User: The target is a pyridoxamine 5'-phosphate oxidase N-terminal domain-containing protein from Actinomycetes.

Target sequence: MGPVTTEFDRVSSAKYVLLTTFRKDGTPVATPLWAAADGDRLLMWTVTDSYKVKRIRRNPEVTVAACDARGKPKGPEVPARAVILDAADTDHTRDVIARKYGILGWLTMKGSLLRRGKTGTIGLAVTADDRRG

Starting nanobody, numbered sequentially: EVQLVESGGGLVQPGGSLTLSCAASGFTILIFHMAWYRQAPGKKRELVAGIDIFGDTRYADSVKGRFTISRDNAKNSVYLQMNSLRAEDTAVYYCAADSVPDWDELDNFDYWGQGTLVTVSS

Predicted complex (target, then binder):
Amino acid sequence: MGPVTTEFDRVSSAKYVLLTTFRKDGTPVATPLWAAADGDRLLMWTVTDSYKVKRIRRNPEVTVAACDARGKPKGPEVPARAVILDAADTDHTRDVIARKYGILGWLTMKGSLLRRGKTGTIGLAVTADDRRG
Amino acid sequence: EVQLVESGGGLVQPGGSLTLSCAASGFTILIFHMAWYRQAPGKKRELVAGIDIFGDTRYADSVKGRFTISRDNAKNSVYLQMNSLRAEDTAVYYCAADSVPDWDELDNFDYWGQGTLVTVSS
Repeated sequence: MGPVTTEFDRVSSAKYVLLTTFRKDGTPVATPLWAAADGDRLLMWTVTDSYKVKRIRRNPEVTVAACDARGKPKGPEVPARAVILDAADTDHTRDVIARKYGILGWLTMKGSLLRRGKTGTIGLAVTADDRRG
Repeated sequence: EVQLVESGGGLVQPGGSLTLSCAASGFTILIFHMAWYRQAPGKKRELVAGIDIFGDTRYADSVKGRFTISRDNAKNSVYLQMNSLRAEDTAVYYCAADSVPDWDELDNFDYWGQGTLVTVSS
């Protein structure tokens, strides 16, 4: 495994992951998110009608870093590529995230589904991008 | 009916302290990430402090070391202890609840309170 893959694996195990997306003018916007490893990819769960999702639709090139609960980076940013998931893969993302974050995470997820519906939140799949690294 | 009701705002001198409270009704805060936001005149609403469902906290840089957020799930309430207050802390303070931990997306919070005014002046 190369250095980018090793750092990506460490990021994937963190309680919070700092996802950096970019505005049209290149300005970075960092958001701490729940994330969970799923094979070679990192799954994230967020609000469908959010600016980070709009930024990813325009530019899927992102960075990820491990962060603490306070949102402070705990290591280097890793270049990555984000894909917005369809409904079936978003359902899978909810299950994977719920397993990582325990019973409260599961209850939070179920509560979100009741209030926002299945389309009010969406999954992201993030993979390491060695070509930028 | 779902409500978040803030209280504890008022007039306080610089260097003083104030405790804000937020009581939730119609839902349990147990499964919500809770936050305090503030909006000063002519400024955008900004995150002050957040506390997730696990009790982990985060703070805006401008309030670190001076403000403390806490939650009491049994009383269905959230608090903001504000110490060493400064004139720039003058704002309307809002309690907010969110089932998705997305602290940077203000308009996506599930519930908001009506706000309580804090004025810091001599």

All structures and outcomes here are computed predictions, unconfirmed by experiment.

In the binder, D52 hydrogen-bonds to target Y16 and S99 to target R115, while D56 pairs with target K15 and E105 with target K52 and R55. Should I expect D52→N + D56→R + S99→D + E105→D to boost binding?

Reply: No, expect a steep decline. The mutant has no reliable placement on the target. Removing negative charge near target K15 may contribute, but the changes can't be separated.

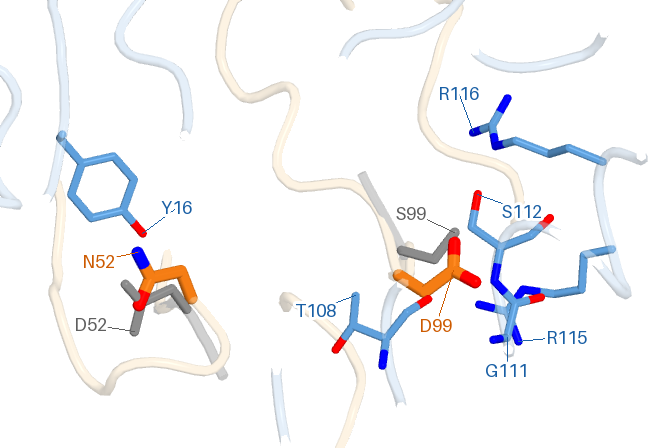
S99→D and D52→N overlaid on the starting pose near target Y16, S112 and R115, with old side chains gray, new ones orange and target residues blue. These views use one predicted model apiece and draw its polar contacts as dashes; the text goes by what most predictions agree on, which may be fewer bonds.

User: Binder F54 touches target K15, W34, Y101 and L104, and S99 meets target S112 and R115. Is it true that F54→W + S99→Q would leave binding unaffected?

Reply: No, predicted binding rises, and this mutant becomes the reference for further changes. Q99 keeps the hydrogen bond to target R115, adds one to the S112 backbone and reaches T108 and G111. W54 gives up target L104, while binder D52 gains a salt bridge to target K15. Glutamine's longer reach plausibly helps, though either change could be responsible.

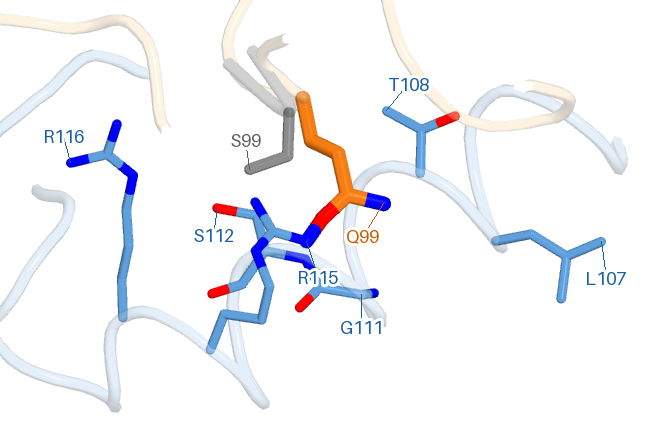
S99→Q beside target T108, G111, S112 and R115.

User: Binder I31 rests against target L107, with a backbone hydrogen bond to T108, and binder F32 lies against target R115. Assess whether I31→Q + F32→L damages binding.

Reply: It does; predicted binding suffers badly, and no dependable complex emerges. This stretch of CDR1 may need its hydrophobic bulk to fit the target helix or hold its own shape.

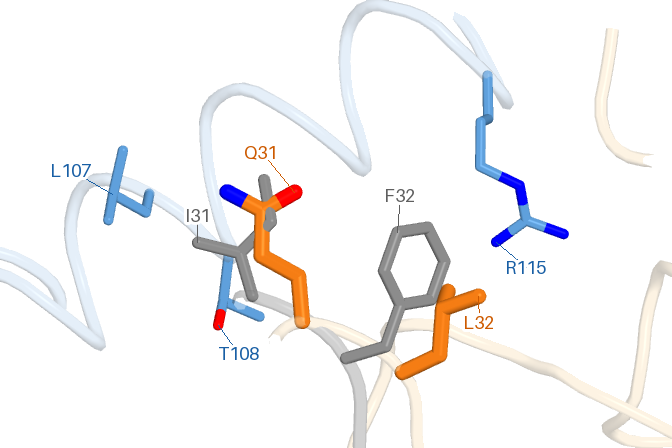
I31→Q and F32→L near target L107, T108 and R115.

User: Binder I31 touches target L107, D52 engages target K15 and Y16, and the binder's W103 and D104 only graze the surface. Should I expect I31→T + D52→S + W103→Y + D104→L to boost binding?

Reply: No, expect a decline. T31 preserves the old contacts and Y103 bonds backbone to backbone with target P32, but S52 and L104 find no lasting partner. Binder W54 and D56 also lose target K15, and binder H33 loses target W34. A loosened hold around that lysine is a likely cost.

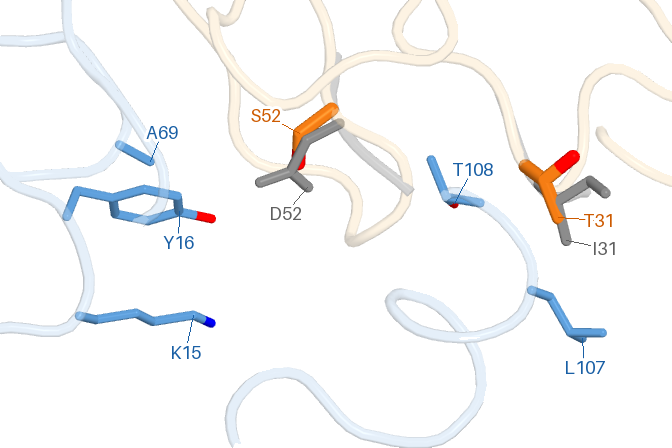
I31→T and D52→S with target K15, Y16, L107 and T108.

User: Binder I53 nestles against target W34 and L104, and D98 forms a salt bridge with target R116. Is it true that I53→F + D98→G would leave binding unaffected?

Reply: No, predicted binding drops sharply, leaving the binder's position uncertain. A phenyl ring may crowd the hydrophobic patch, or glycine may make CDR3 too flexible.

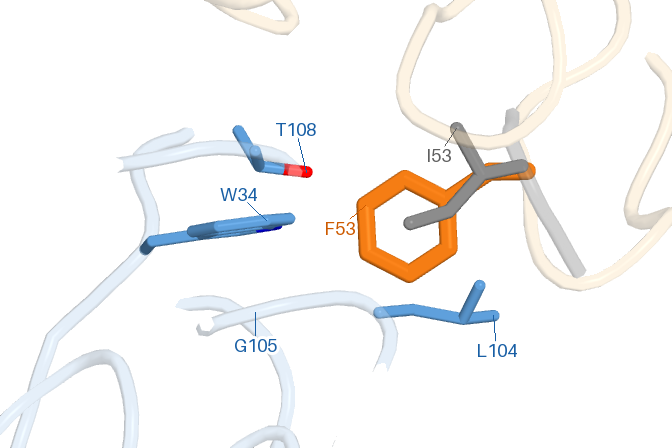
I53→F near target W34, L104, G105 and T108.

User: Binder V100 touches target W45, T46 and V47, and N108 meets target V47 and R116. Assess whether V100→N + N108→F damages binding.

Reply: It doesn't; predicted binding is about stable, and the reference stays. N100 leaves target W45 but hydrogen-bonds to S112, while F108 spreads over target V47, D49 and S50. Binder R58 and E105 lose hydrogen bonds to the target backbone, so gains and losses may cancel.

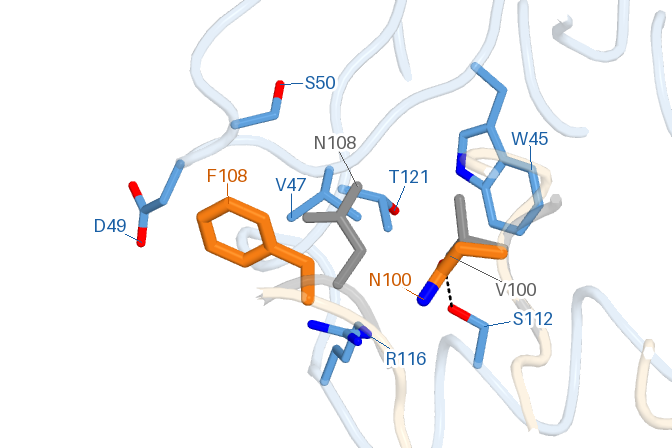
V100→N and N108→F among target W45, V47, S50, S112 and R116.

User: Binder W54 lies against target K15, W34 and Y101, and R58 contacts target A69 and R70. Should I expect W54→E + R58→W to boost binding?

Reply: No, expect a decline. E54 forms a salt bridge with target K15 but abandons W34 and Y101, while W58 still meets target A69 and R70. The new charge pair probably cannot repay the lost aromatic packing, although W58 may share the blame.

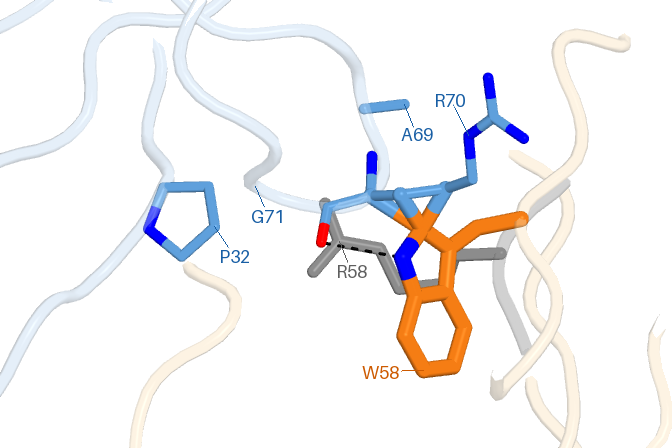
R58→W beside target P32, A69 and R70.

User: Alongside those same binder residues, E105 pairs with target K52 and R55, and N108 touches target V47. Is it true that W54→Y + R58→E + E105→R + N108→H would leave binding unaffected?

Reply: No, modelled binding falls a long way. R105 has no stable contact, E58 only skims the target and H108 loses target V47. Y54 touches target K15 and L104 and bonds to the Y101 backbone, but leaves W34. Putting arginine beside the target's positive K52 and R55 is a plausible major cost.

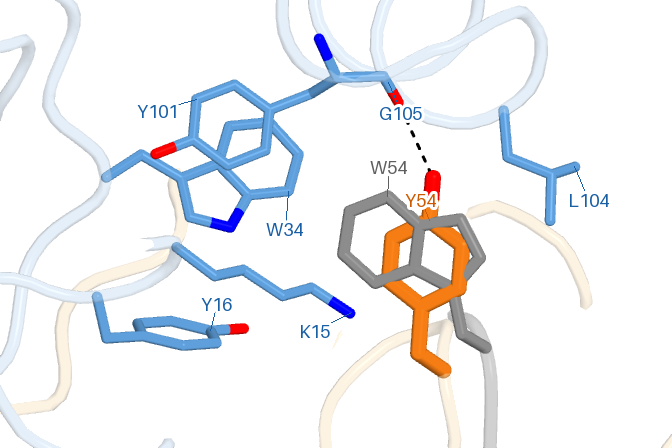
W54→Y with target K15, W34, Y101 and L104.

User: Binder D98 pairs with target R116, which also bonds to the backbone of binder N108. Assess whether D98→R + N108→D damages binding.

Reply: It doesn't; computed binding holds roughly steady, and the reference is kept. R98 loses the salt bridge, and binder E105 loses its bridge to target K52. D108 retains target V47 and R116, and binder W103 picks up target P32. The charge pair at 98 therefore looks dispensable.

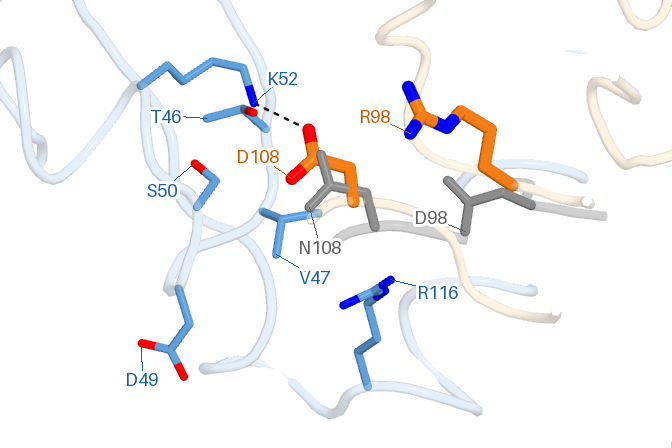
N108→D and D98→R near target V47, S50, K52 and R116.

User: Binder I53 contacts target W34 and L104, and Y111 leans on target R115. Should I expect I53→H + Y111→W to boost binding?

Reply: No, expect a large decline, with no trustworthy bound arrangement. As with phenylalanine, a ring at 53 may fit poorly where a branched aliphatic chain sits, but neither replacement is tested alone.

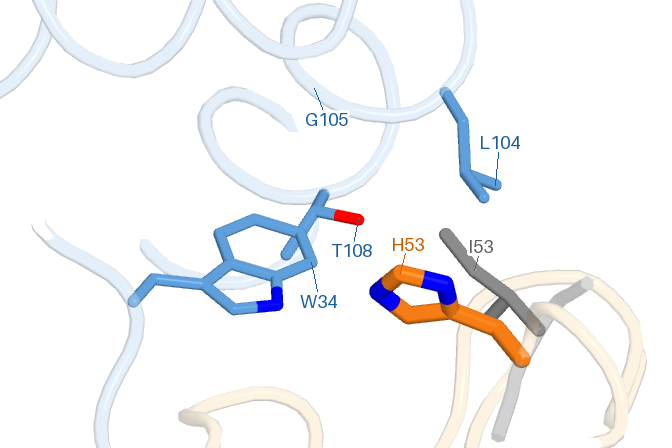
I53→H beside target W34, L104 and T108.

User: Binder W54 covers target K15, W34 and Y101, while D104 just brushes target A30 and T31. Is it true that W54→S + D104→S would leave binding unaffected?

Reply: No, predicted binding plunges, and the binder finds no convincing position. Since D104 makes so little contact, the likelier cause is that serine is too small to cover the target's aromatic patch.

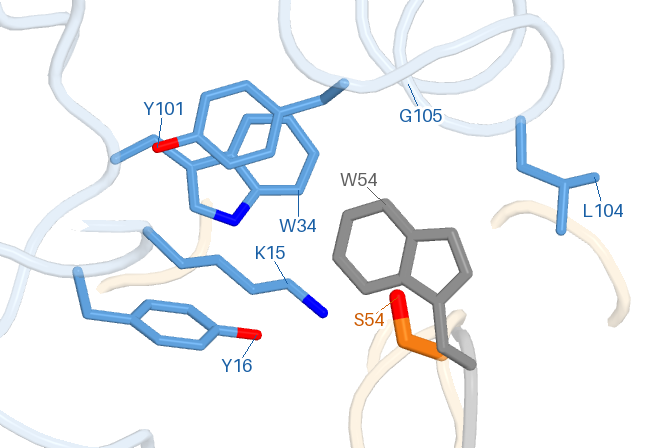
W54→S near target K15, W34 and Y101.

User: Binder R58 bonds to the backbone of target A69 and touches R70, and V100 sits on target W45, T46 and V47. Assess whether R58→K + V100→L damages binding.

Reply: It does; binding is expected to suffer. K58 keeps only target R70. L100 reaches target R116 and T121 but leaves T46, and neighboring binder P101 trades target W45 for Y16. The larger leucine may displace the loop, while lysine lacks arginine's broad hydrogen-bonding tip.

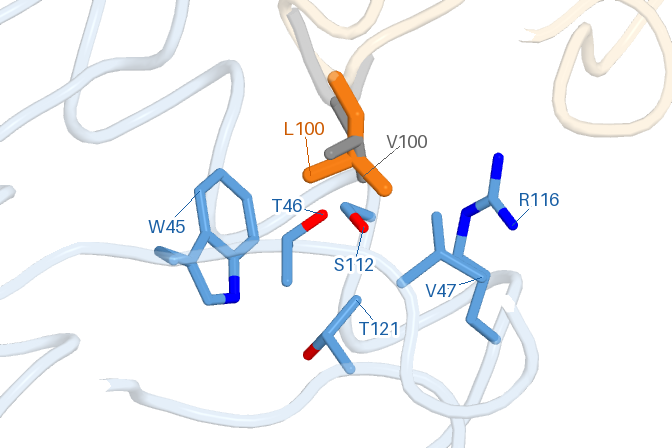
V100→L among target W45, V47, R116 and T121.

User: Binder D102 hydrogen-bonds to target T46 and pairs with K52, while the binder's V100 and N108 meet target V47, and W54 meets target W34. Should I expect W54→M + V100→L + D102→Y + N108→R to boost binding?

Reply: No, expect a severe decline. The complex is too uncertain to read contacts from. Removing an acid and adding a base near target K52 could be unfavorable, on top of losing the tryptophan's flat surface.

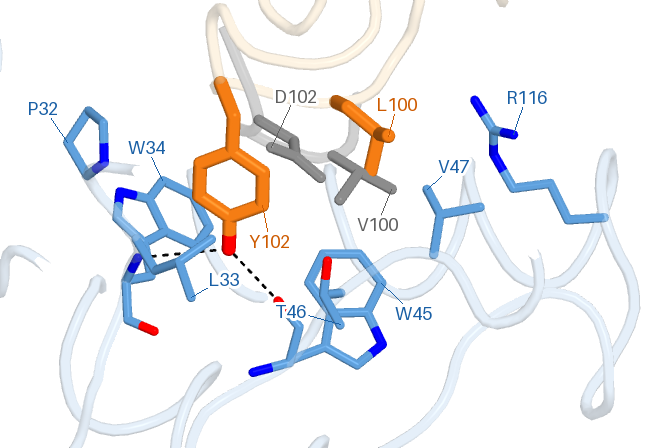
D102→Y and V100→L near target L33, W34, W45, T46 and V47.

User: Binder W54 lies along target K15, and D56 pairs with that lysine and touches target A69. Is it true that W54→F + D56→R would leave binding unaffected?

Reply: No, predicted binding drops. F54 keeps target W34 and Y101, and R56 touches target Y16 and A69, but neither holds K15. Binder D52 loses its salt bridge too, and binder R58 shifts from target A69 and R70 to the A30 backbone. The charge reversal probably disrupts the lysine's acidic surroundings.

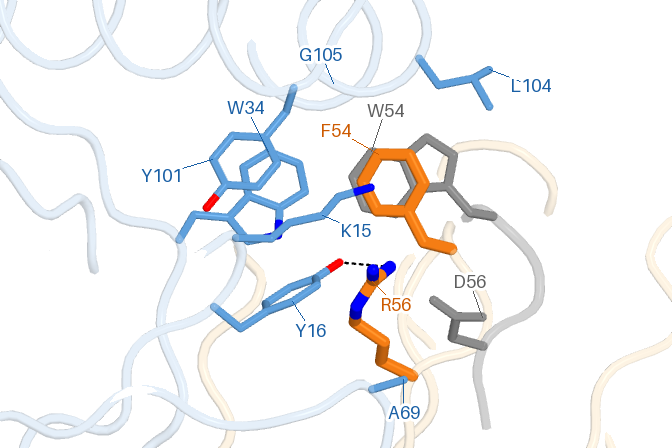
W54→F and D56→R with target K15, Y16, W34, A69 and Y101.

User: Binder H33 touches target W34, while binder L106 has no consistent partner. Assess whether H33→F + L106→Y damages binding.

Reply: It doesn't; predicted binding improves, and both changes join W54 and Q99 in the reference. F33 keeps target W34 and adds T108, while Y106 makes no lasting contact. A less polar ring may suit the target tryptophan better, though an indirect effect of Y106 remains possible.

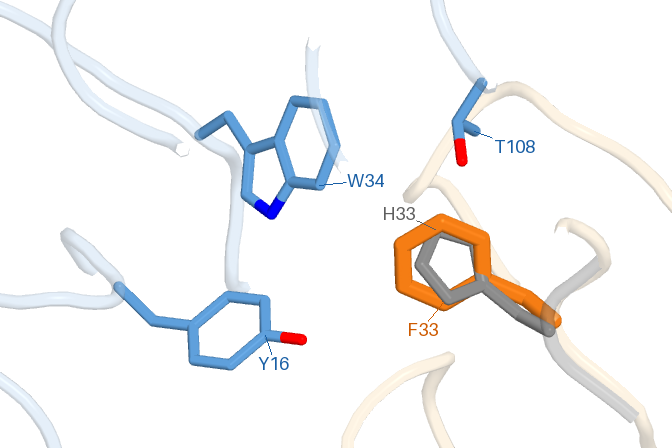
H33→F beside target Y16, W34 and T108.

User: In this reference, binder D56 pairs with target K15, and R58 rests on target P32 and R70. Should I expect D56→I + R58→Y to boost binding?

Reply: No, expect a decline. I56 touches target K15 and A69, and Y58 meets target A69 and R70, but the salt bridges from binder positions 52 and 56 disappear. Hydrophobic contact seems a poor substitute for matching the lysine's charge.

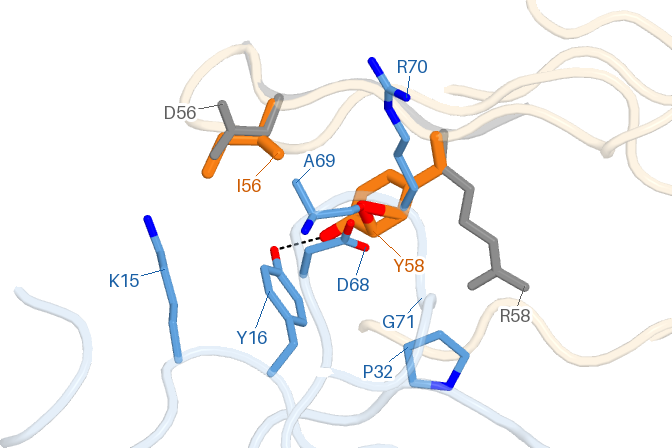
R58→Y and D56→I near target K15, P32, A69 and R70.

User: Binder D98 pairs with target R115 and R116. The binder's N108 backbone bonds to that R116, F109 grazes it, and W103 has no regular contact. Is it true that D98→N + W103→L + N108→L + F109→A would leave binding unaffected?

Reply: No, predicted binding rises, making this the reference. L108 keeps the backbone bond and adds target V47 and S50, N98 hydrogen-bonds to target R116, and L103 and A109 stay peripheral. Binder F33 swaps target T108 for Y16, and binder L30 gains target L104. Leucine's packing at 108 may help, but no single change can be credited.

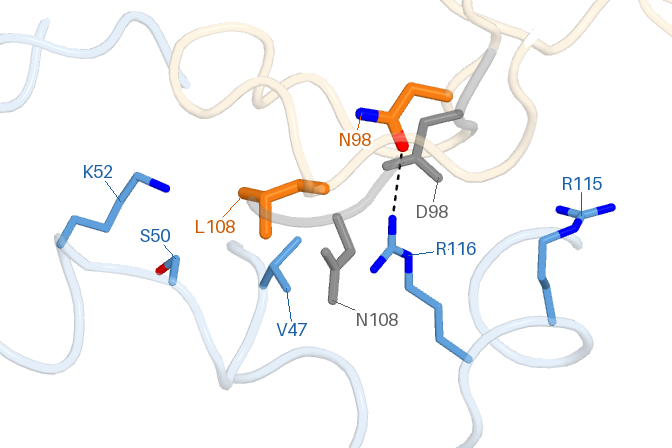
N108→L and D98→N with target V47, S50, R115 and R116.

User: Which design is best overall, and what does this target want?

Reply: The latest reference, predicted to bind far better than the start, carries H33→F + F54→W + D98→N + S99→Q + W103→L + L106→Y + N108→L + F109→A.

Its sequence is: EVQLVESGGGLVQPGGSLTLSCAASGFTILIFFMAWYRQAPGKKRELVAGIDIWGDTRYADSVKGRFTISRDNAKNSVYLQMNSLRAEDTAVYYCAANQVPDLDEYDLADYWGQGTLVTVSS

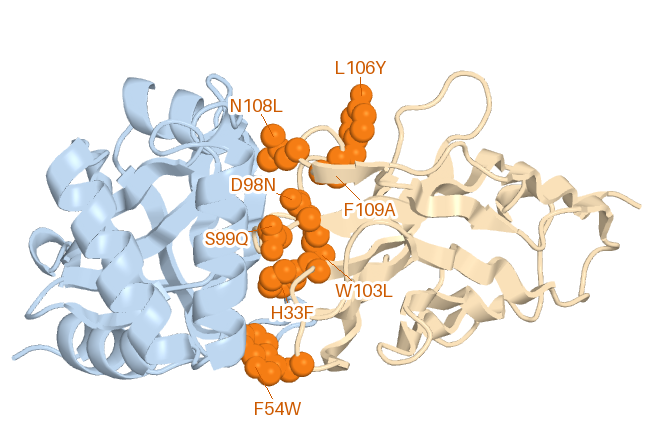
The final complex, with the target pale blue, the binder pale orange and side chains that differ from the start as orange spheres.

Because the changes come in groups, each positional preference is an inference. The predictions favor hydrophobic cover around target W34, Y101, L104 and L107, supplied by the binder's aromatic F33 and W54 and aliphatic L30, I31 and I53. They also favor acids facing the target's lysines: binder D52 and D56 at target K15, and binder D102 and E105 around target K52.

Elsewhere in CDR3, they favor a long, neutral Q99 against the target helix at T108 to S112, and compact V100 and P101 over target W45. Position 108 accepts varied side chains, including leucine, perhaps because its bond to target R116 uses the backbone. Position 98 needs no acid, with binder D110 and Y111 still engaging target R115 and R116.

The predictions argue against positive charge at binder 56 or 105, rings at 53, and small or acidic residues at 54. They also favor leaving binder F32, D52, R58 and D102 in place.